Client: The target is SDH assembly factor 2 from Panagrolaimomorpha, and the binder is a nanobody facing a site made of helices and loops.

Target sequence: MIAMQLRGVVNLTTKLAGRTFSAAGTAGRNNIEEQRSRLLYQSKKRGILENDIIIGGFAEKTLPFLNQEQLDAYDRIINGGHMEWDLFYYVSGKKAAPKDLQDCSVFQIMVQYANEKKQ

Starting nanobody: QLQLVETGGGLVKPGGSLRLSCVVSGFRISFTAMAWVRQAPGKELEWVSDINWLNGEIYYADSVKGRFTISTDNAKNTLYLQMSSLKPEDTAVYYCARSKSADTREFDYWGQGTQVTVSS

Co-folded model of the target and the binder:
């Protein structure tokens, strides 16, 4: 059943170029993690149940895997002043999203998540 | 029930090639980061490569750069490792694993592994 004794953590000796935040950026690392935490909270507290589920679920599964530019884009999407029902209709594909959302790669990923969740 | 099943290992001569496959069920690889990790006899686990479809980033260990290629077939929910120019030091059990995040080499699900042996 479980072949590995340690299911959670493997400390590897090989550096991950481009994955390691700079040593000068301890505040920068904390800043991105604080942004992820804030965005997760805001994603789960949307104000309508449909968005708590779909936007909250998206955030829970994907925020750990987004880079800084993607997190900033996501921040603008969920905090950019869209009406909650409009966001739901945009993400679910029931209403045409504004051009800037259509062109946003993070928004496109949100739509893909919503489509797979329907299944 | 999450499952990761590696196949494609075997015995190959130095300079040869193999393609490893990892068929995943229970989650979509396109919403996470996946990795190959290997363990040579008597050695600790060594991260080999990972791929993050959400941010488009691919990384390789220095020991395999230029020789190994990680890829996916998202329709089949399958991760691949194309290995070329194989060396005896590539002999190991190869595991596929799911990363917990983009920023750490922590893995929460593992396959059973497939043996690769590079020998004359």
């Amino acid at each position: 059943m479980i072949a590995m004794q340690l299911r959670g953590v493997v400390n590897l000796t090989t550096k991950l170029a481009g994955r390691t935040f700079s040593a000068a950026g301890t505040a920068g690392r904390n800043n991105i993690e604080e942004q992820r935490s804030r965005l997760l909270y805001q994603s789960k507290k949307r104000g309508i149940l449909e968005n708590d589920i779909i936007i909250g679920g998206f955030a829970e599964k994907t925020l750990p895997f987004l880079n800084q530019e993607q997190l900033d884009a996501y921040d603008r999407i969920i905090n950019g002043g869209h009406m909650e029902w409009d966001l739901f209709y945009y993400v679910s594909g029931k209403k045409a999203a504004p051009k800037d959302l259509q062109d946003c790669s993070v928004f496109q990923i949100m739509v893909q998540y919503a489509n797979e969740k329907k299944q | 029930q999450l499952q990761l099943v590696e196949t494609g290992g075997g015995l190959v001569k130095p300079g040869g090639s193999l393609r490893l496959s990892c068929v995943v069920s229970g989650f979509r690889i396109s919403f996470t980061a996946m990795a190959w990790v290997r363990q040579a006899p008597g050695k600790e686990l060594e991260w080999v490569s990972d791929i993050n479809w959400l941010n488009g980033e691919i990384y390789y260990a220095d020991s395999v750069k230029g020789r190994f290629t990680i890829s996916t077939d998202n329709a089949k929910n399958t991760l691949y490792l194309q290995m070329s120019s194989l060396k005896p030091e590539d002999t190991a059990v190869y595991y596929c694993a799911r990363s917990k995040s983009a920023d750490t080499r922590e893995f929460d699900y593992w396959g059973q592994g497939t043996q690769v042996t590079v020998s004359s």

Consultant: All structures and binding effects here are computed, not measured. Numbering runs sequentially along each chain, without an antibody scheme. Mutated residues are always the binder's, and the partners they touch are the target's.

Client: Take Phe31→Lys/Asp50→Trp/Asn52→Phe. In CDR1, Phe31 lies against target Gln112, Tyr113 and Glu116. In CDR2, Asp50 forms a salt bridge with Arg19, and Asn52 hydrogen-bonds to the Phe65 backbone.

Consultant: This candidate scores far below the start, which remains the current lead. No reliable pose emerges. Removing an aromatic contact and two polar links together is probably too much, though their shares cannot be separated.

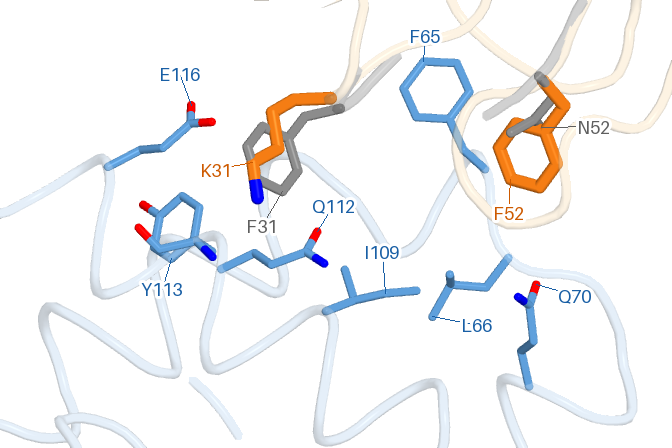
Phe31→Lys/Asn52→Phe overlaid on the earlier pose near target Phe65 and Tyr113, with old side chains gray, new ones orange and target residues blue. Only one of the repeated predictions is pictured each time, with dashes for its possible hydrogen bonds; a bond that most other predictions lack is treated as absent in the text.

Client: What about Ser99→Leu in CDR3? The serine just grazes target Phe65.

Consultant: Predicted affinity rises, making this the current lead. Leucine also only grazes Phe65, while the pose shifts and binder Asn55 loses its hydrogen bond to that residue's backbone. The contacts do not explain the gain.

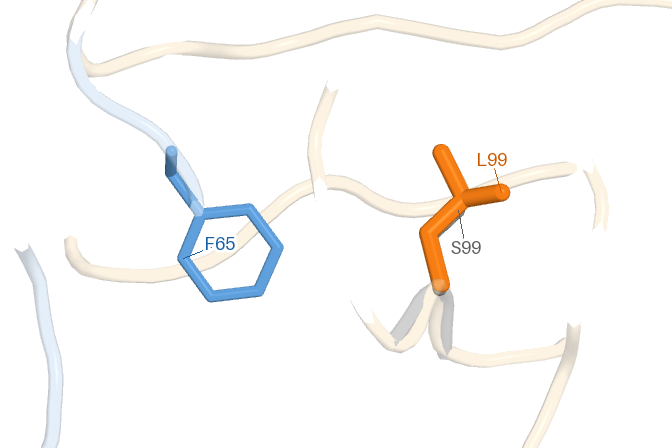
Ser99→Leu beside target Phe65, with the old binder overlaid on the new pose.

Client: And Trp53→Gln/Leu54→Pro/Arg105→Val? In CDR2, Trp53 brushes target Gln112, while Leu54 contacts Thr62, Leu66 and Ile109 and hydrogen-bonds to Gln70 through its backbone. Arg105 in CDR3 rests on Leu16.

Consultant: The modelled interface improves, and all three mutations carry forward. Gln53 has no stable partner, Pro54 keeps the Gln70 bond while meeting Thr62 and Phe65, and Val105 sits against Leu12 and Lys15. Compact nonpolar residues may suit these patches, but no single mutation can take the credit.

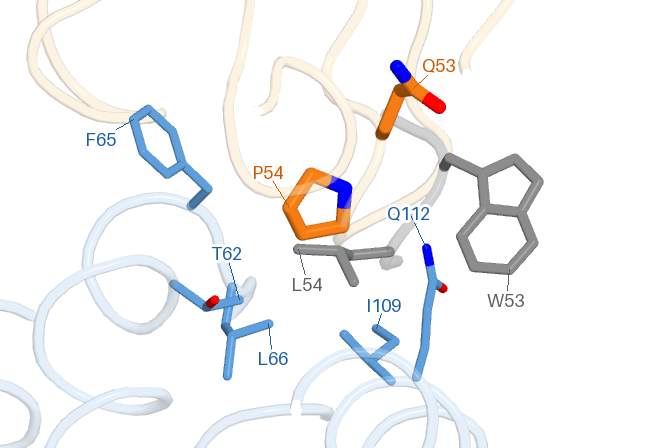
Trp53→Gln/Leu54→Pro near target Thr62, Phe65 and Gln112.

Client: How does Ser30→Thr/Phe107→Val fare? Ser30 in CDR1 lightly touches target Gln112 and Glu116, and Phe107 in CDR3 skims Gly8.

Consultant: It scores about level with the current lead, which stays. Thr30 keeps the same faint contacts and Val107 has no consistent one, so little seems to be gained or lost.

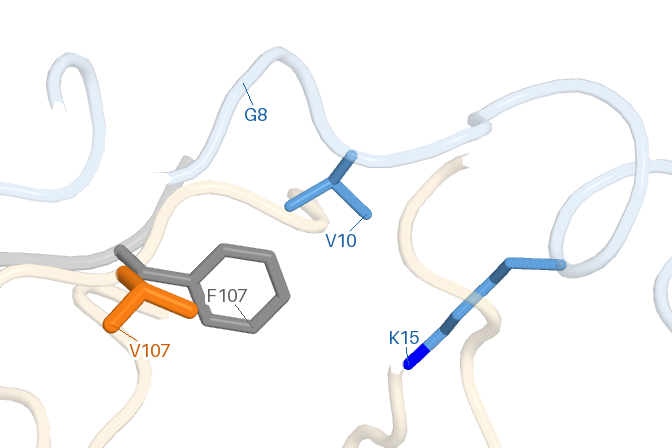
Phe107→Val near target Gly8, Val10 and Lys15.

Client: Consider Thr104→Val in CDR3, where threonine has marginal contact with target Lys15 and Arg19.

Consultant: Predicted affinity is essentially unchanged, so threonine stays. Valine merely brushes Leu12, suggesting that neither of these similarly shaped side chains contributes much.

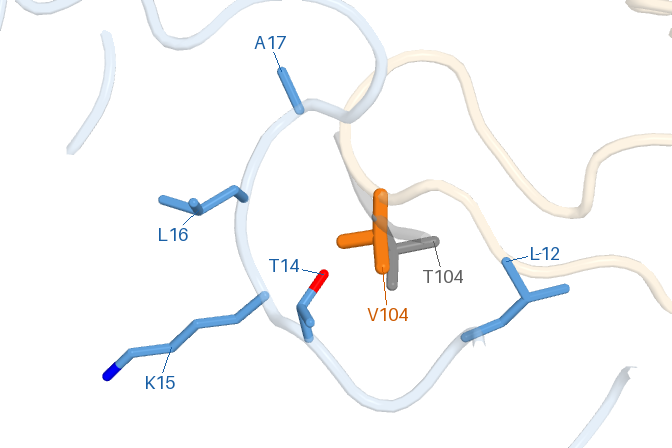
Thr104→Val near target Leu12 and Lys15.

Client: What of Ser30→Arg/Phe107→Leu? Again, Ser30 grazes target Gln112 and Glu116, and Phe107 grazes Gly8.

Consultant: This candidate is expected to be a stronger binder and becomes the current lead. Arg30 hydrogen-bonds to Gln112, and Leu107 settles against Val10. Arginine and leucine plausibly reach partners that the shorter threonine and valine miss, though either mutation could supply most of the gain.

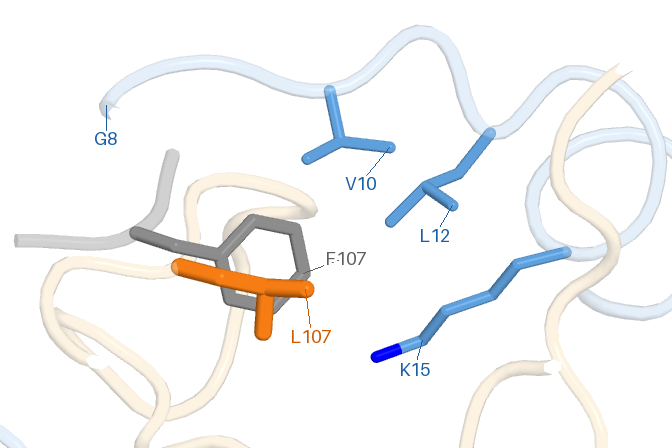
Phe107→Leu near target Gly8, Val10 and Leu12.

Client: Pro54→Leu/Val105→Arg restores two starting residues. Pro54 touches target Thr62 and Phe65 and bonds to Gln70, while Val105 now lies on Lys15 and Leu16.

Consultant: The candidate scores about the same, and the current lead stands. Leu54 adds Ile109. Arg105 makes a backbone hydrogen bond with Leu12 and contacts Leu16 and Arg19, and binder Arg30, Phe31 and Leu107 also gain contacts. Repulsion between Arg105 and target Arg19 may offset these additions.

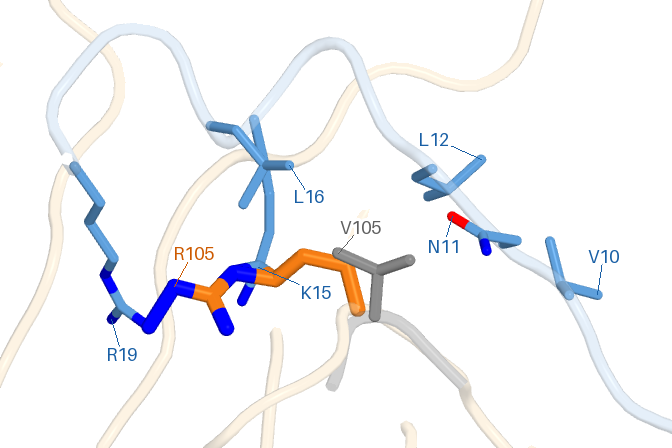
Val105→Arg near target Leu12, Leu16 and Arg19.

Client: What happens with Asp103→Tyr? This CDR3 aspartate only skims target Phe21 and Arg36.

Consultant: Predicted affinity holds steady, and aspartate is retained. Tyrosine lies against Ile32 and Arg36 and hydrogen-bonds to the Leu66 backbone. Those contacts may simply compensate for lost charge attraction to Arg36.

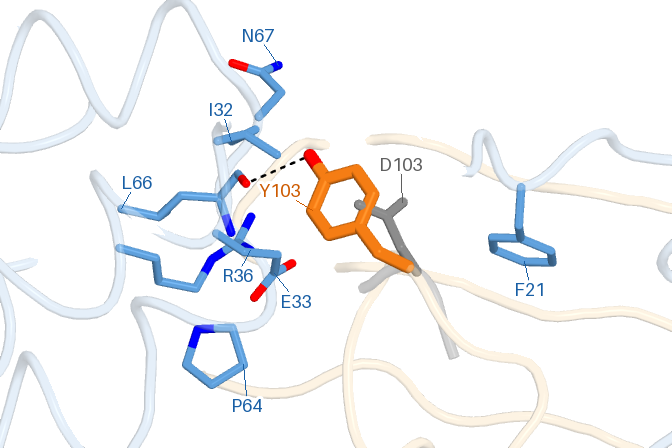
Asp103→Tyr near target Ile32, Arg36 and Leu66.

Client: And Phe31→Leu/Thr32→Val/Asp50→Ala? Phe31 covers target Ile109, Gln112, Tyr113 and Glu116, its neighbour Thr32 touches Phe65, and Asp50 pairs with Arg19.

Consultant: The modelled interface deteriorates sharply, so none is kept. In a shifted pose, Leu31 retains only Tyr113 and adds a backbone hydrogen bond to Thr62. Val32 still meets Phe65, but Ala50 has no stable partner. Binder Asn55 and Tyr59 lose Asn67 and Arg19, respectively. The missing salt bridge and aromatic ring are both plausible causes.

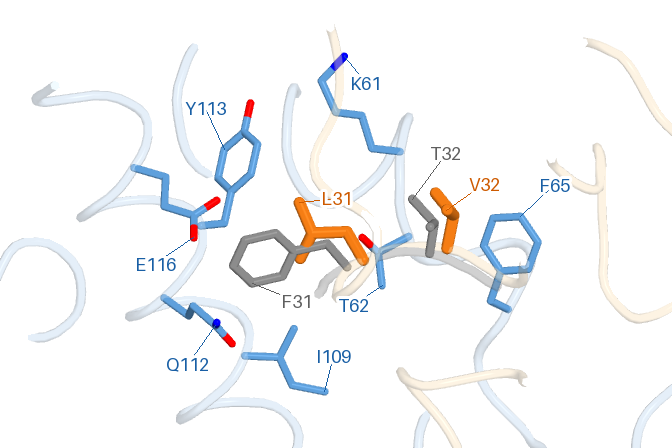
Phe31→Leu/Thr32→Val near target Thr62, Phe65 and Tyr113.

Client: How about Ala33→Val/Asp50→Trp? Ala33 in CDR1 sits against target Phe65, and Asp50 has its salt bridge to Arg19.

Consultant: Predicted affinity falls steeply, and the current lead stays. Val33 still touches Phe65, Trp50 only brushes Phe21, and binder Tyr59 loses Arg19. Tryptophan cannot replace the charge pairing, which probably matters, although the larger residue at 33 may also hurt.

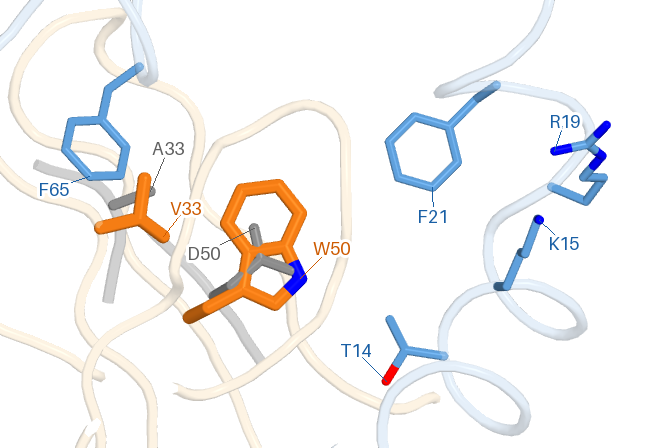
Ala33→Val/Asp50→Trp near target Arg19, Phe21 and Phe65.

Client: Take Ala33→Ile/Ile58→Glu/Tyr59→Phe. Ala33 meets target Phe65. In CDR2, Ile58 has no regular partner and Tyr59 leans on Arg19.

Consultant: It scores far below the current lead and is dropped. Ile33 and Phe59 keep those partners and Glu58 finds none, but binder Pro54 loses Thr62 and Phe65, and Asn55 loses Asn67. Bulk at 33 might displace CDR2, though this combination cannot establish that.

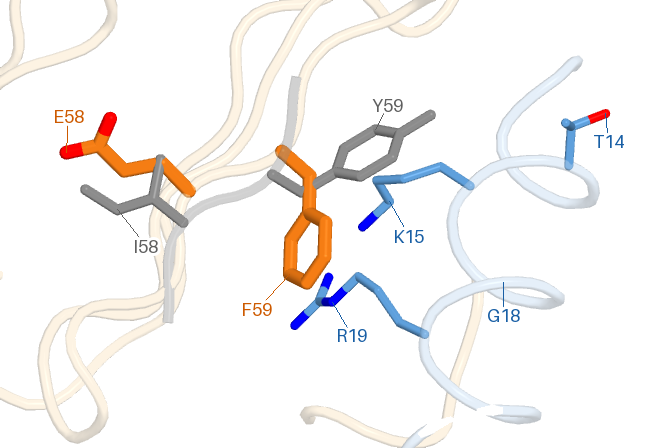
Ile58→Glu/Tyr59→Phe near target Gly18 and Arg19.

Client: What does Ala33→Ile do alone, at that same contact with target Phe65?

Consultant: It is expected to be a much weaker binder, so alanine stays. Isoleucine still touches Phe65, and binder Glu106 gains Val9, but Asn55 again loses Asn67. This mutation alone is enough for a large predicted loss, probably because a branched side chain needs more room than Phe65 leaves.

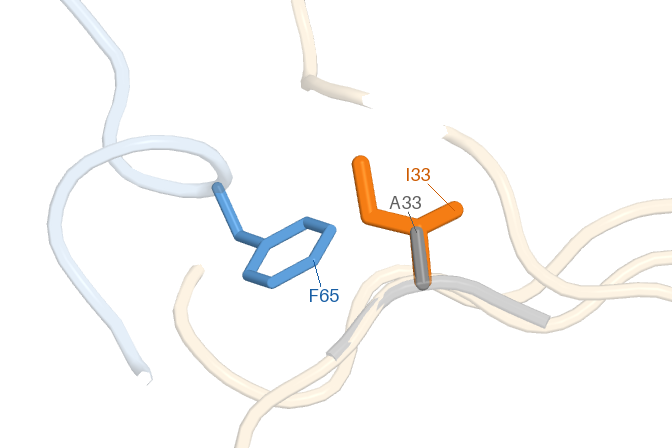
Ala33→Ile beside target Phe65.

Client: And Arg28→Gln/Phe31→Gln in CDR1? Arg28 lies against target Glu116 and forms a salt bridge with it, while Phe31 spans Ile109, Gln112, Tyr113 and Glu116.

Consultant: Predicted affinity falls a long way, leaving the current lead in place. The binder cannot be positioned with confidence. Neutral, polar glutamines presumably replace neither the charge nor the broad ring facing this target helix.

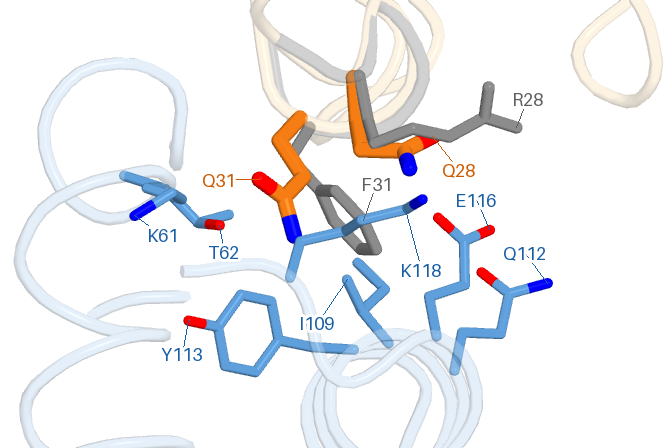
Arg28→Gln/Phe31→Gln overlaid on the earlier pose near target Tyr113 and Glu116.

Client: What about Thr32→Glu, where threonine rests on target Phe65?

Consultant: The modelled interface deteriorates, so threonine remains. Glutamate keeps the contact, but holding a charged group beside a nonpolar ring may cost it favorable interactions with water.

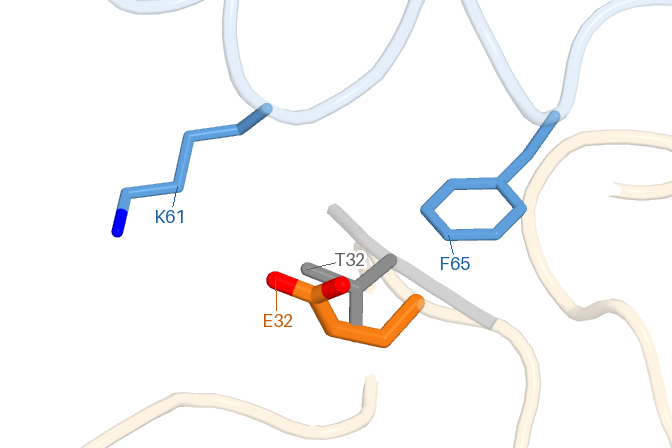
Thr32→Glu near target Lys61 and Phe65.

Client: Consider Arg28→Ser/Pro54→Ile/Glu106→Asp. Arg28 pairs with target Glu116, Pro54 meets Thr62, Phe65 and Gln70, and Glu106 in CDR3 has no lasting contact.

Consultant: This candidate scores below the current lead and is set aside. Ser28 only grazes Glu116. Ile54 adds Leu66, Asp106 reaches Val9, and binder Phe31 gains Thr62. The lost salt bridge likely outweighs that extra packing.

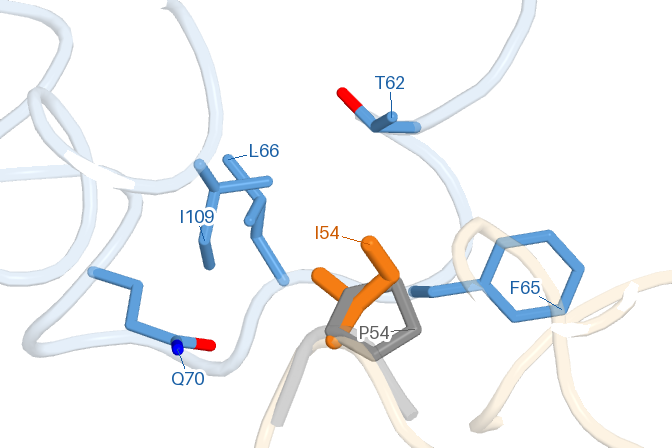
Pro54→Ile near target Thr62, Phe65, Leu66 and Gln70.

Client: How does Asp103→Thr compare, given the aspartate's light contact with target Phe21 and Arg36?

Consultant: The two score alike, and aspartate stays. Threonine brushes Phe21, Arg29, Glu33 and Arg36, so a negative charge seems dispensable here even without firm replacement contacts.

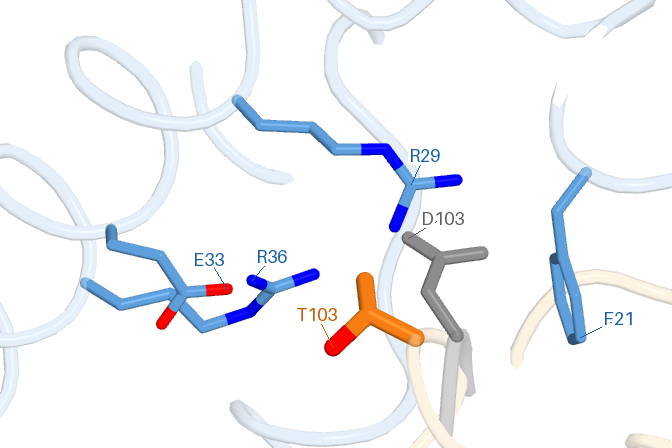
Asp103→Thr near target Phe21, Arg29, Glu33 and Arg36.

Client: And Ala33→Val/Tyr59→Leu/Leu99→Ile? Ala33 sits on target Phe65, Leu99 skims it, and Tyr59 lies along Arg19.

Consultant: Predicted affinity falls heavily, so none carries forward. All three positions keep their partners, and the backbone of binder Ala102 gains a hydrogen bond to Arg19. However, binder Thr32 loses Phe65 and Ser101 loses Pro64. Crowding at 33 would fit the earlier candidates, although the other mutations may contribute.

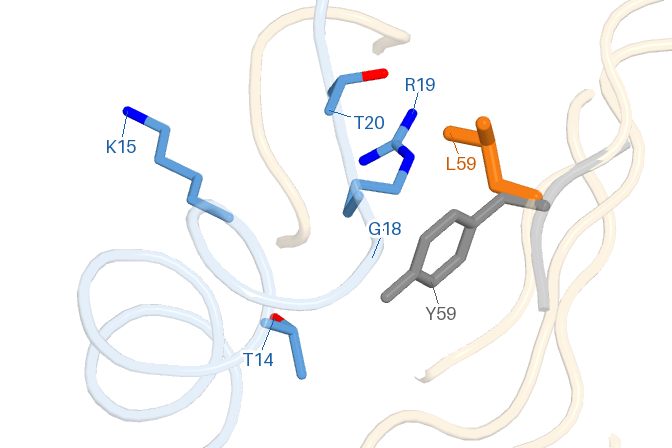
Tyr59→Leu near target Gly18 and Arg19.

Client: What of Arg30→Leu/Asn52→Trp/Ser101→Phe? Arg30 hydrogen-bonds to target Gln112 and Asn52 to the Phe65 backbone, while Ser101 in CDR3 touches Pro64.

Consultant: A far weaker binder is expected, and the current lead stands. There is no trustworthy pose to inspect. Replacing two hydrogen-bonding residues while bringing large rings toward Pro64 and Phe65 could well spoil the fit.

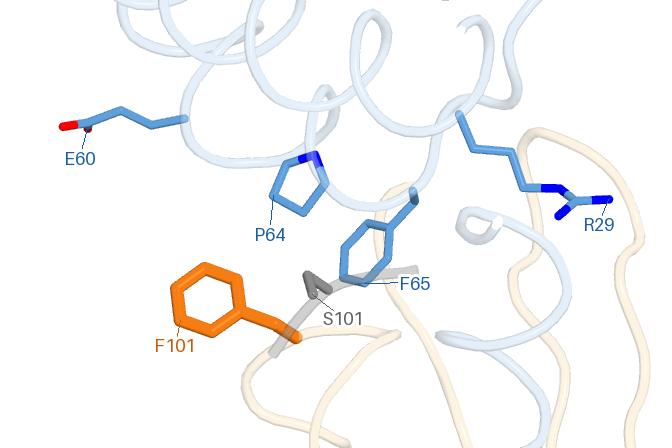
Ser101→Phe near target Pro64 and Phe65.

Client: How about Asp103→Glu, lengthening the side chain that grazes target Phe21 and Arg36?

Consultant: Predicted affinity hardly moves, so the mutation is not adopted. Glutamate contacts Ile32 and forms a salt bridge with Arg36, while binder Glu106 gains Val9 and Leu107 gains Leu12. Together with tyrosine and threonine, this suggests a tolerant position where added contacts bring little.

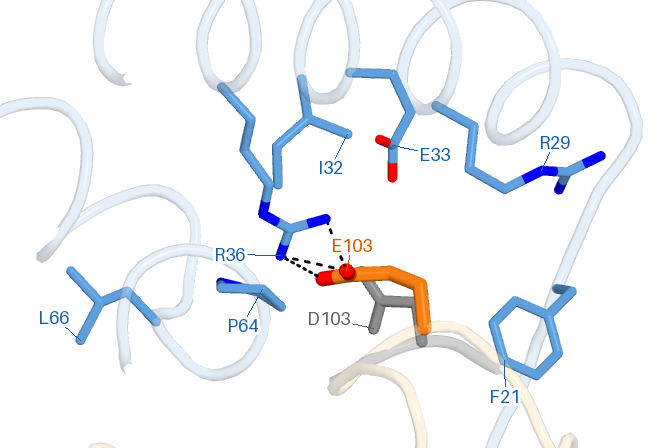
Asp103→Glu near target Ile32 and Arg36.

Client: Which design is best overall?

Consultant: The current lead, carrying Ser30→Arg/Trp53→Gln/Leu54→Pro/Ser99→Leu/Arg105→Val/Phe107→Leu. It scores far above the start, and its interface is predicted with moderate confidence.

Final nanobody: QLQLVETGGGLVKPGGSLRLSCVVSGFRIRFTAMAWVRQAPGKELEWVSDINQPNGEIYYADSVKGRFTISTDNAKNTLYLQMSSLKPEDTAVYYCARLKSADTVELDYWGQGTQVTVSS

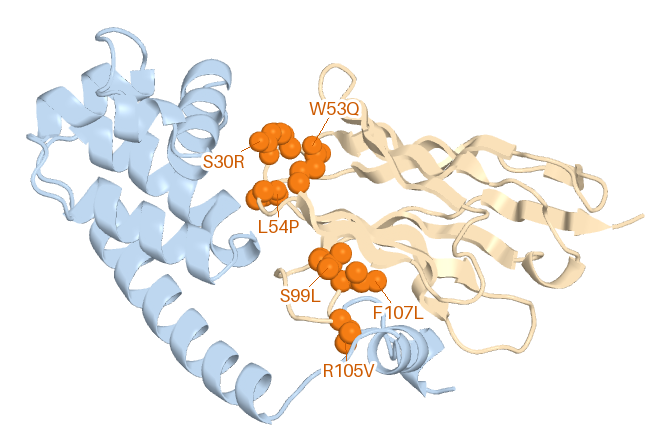
The whole final complex, with the target pale blue, the binder pale orange and side chains that differ from the start as orange spheres.

Client: So what does this target want from a binder?

Consultant: The predictions favor a close fit around target Pro64 and Phe65, built from compact binder residues: uncharged Thr32, tiny Ala33, hydrogen-bonding Asn52, and Ser101 and Ala102. On either side they favor a salt bridge with an aromatic neighbour. Binder Asp50 and Tyr59 engage target Arg19, while binder Arg28 and Phe31 engage the helix bearing target Glu116. Support for those pairs comes from combined mutations, so individual contributions are uncertain.

They also favor Leu99, and Arg30 together with Leu107, which reach target Gln112 and Val10. Positions 103 and 104 tolerate the replacements considered, and proline with valine at 54 and 105 does about as well as leucine with arginine. They argue against enlarging Ala33, placing glutamate at 32, crowding 52 and 101 with rings, or giving up Phe31 or either flanking salt bridge. Extra contacts alone do not reliably raise predicted affinity.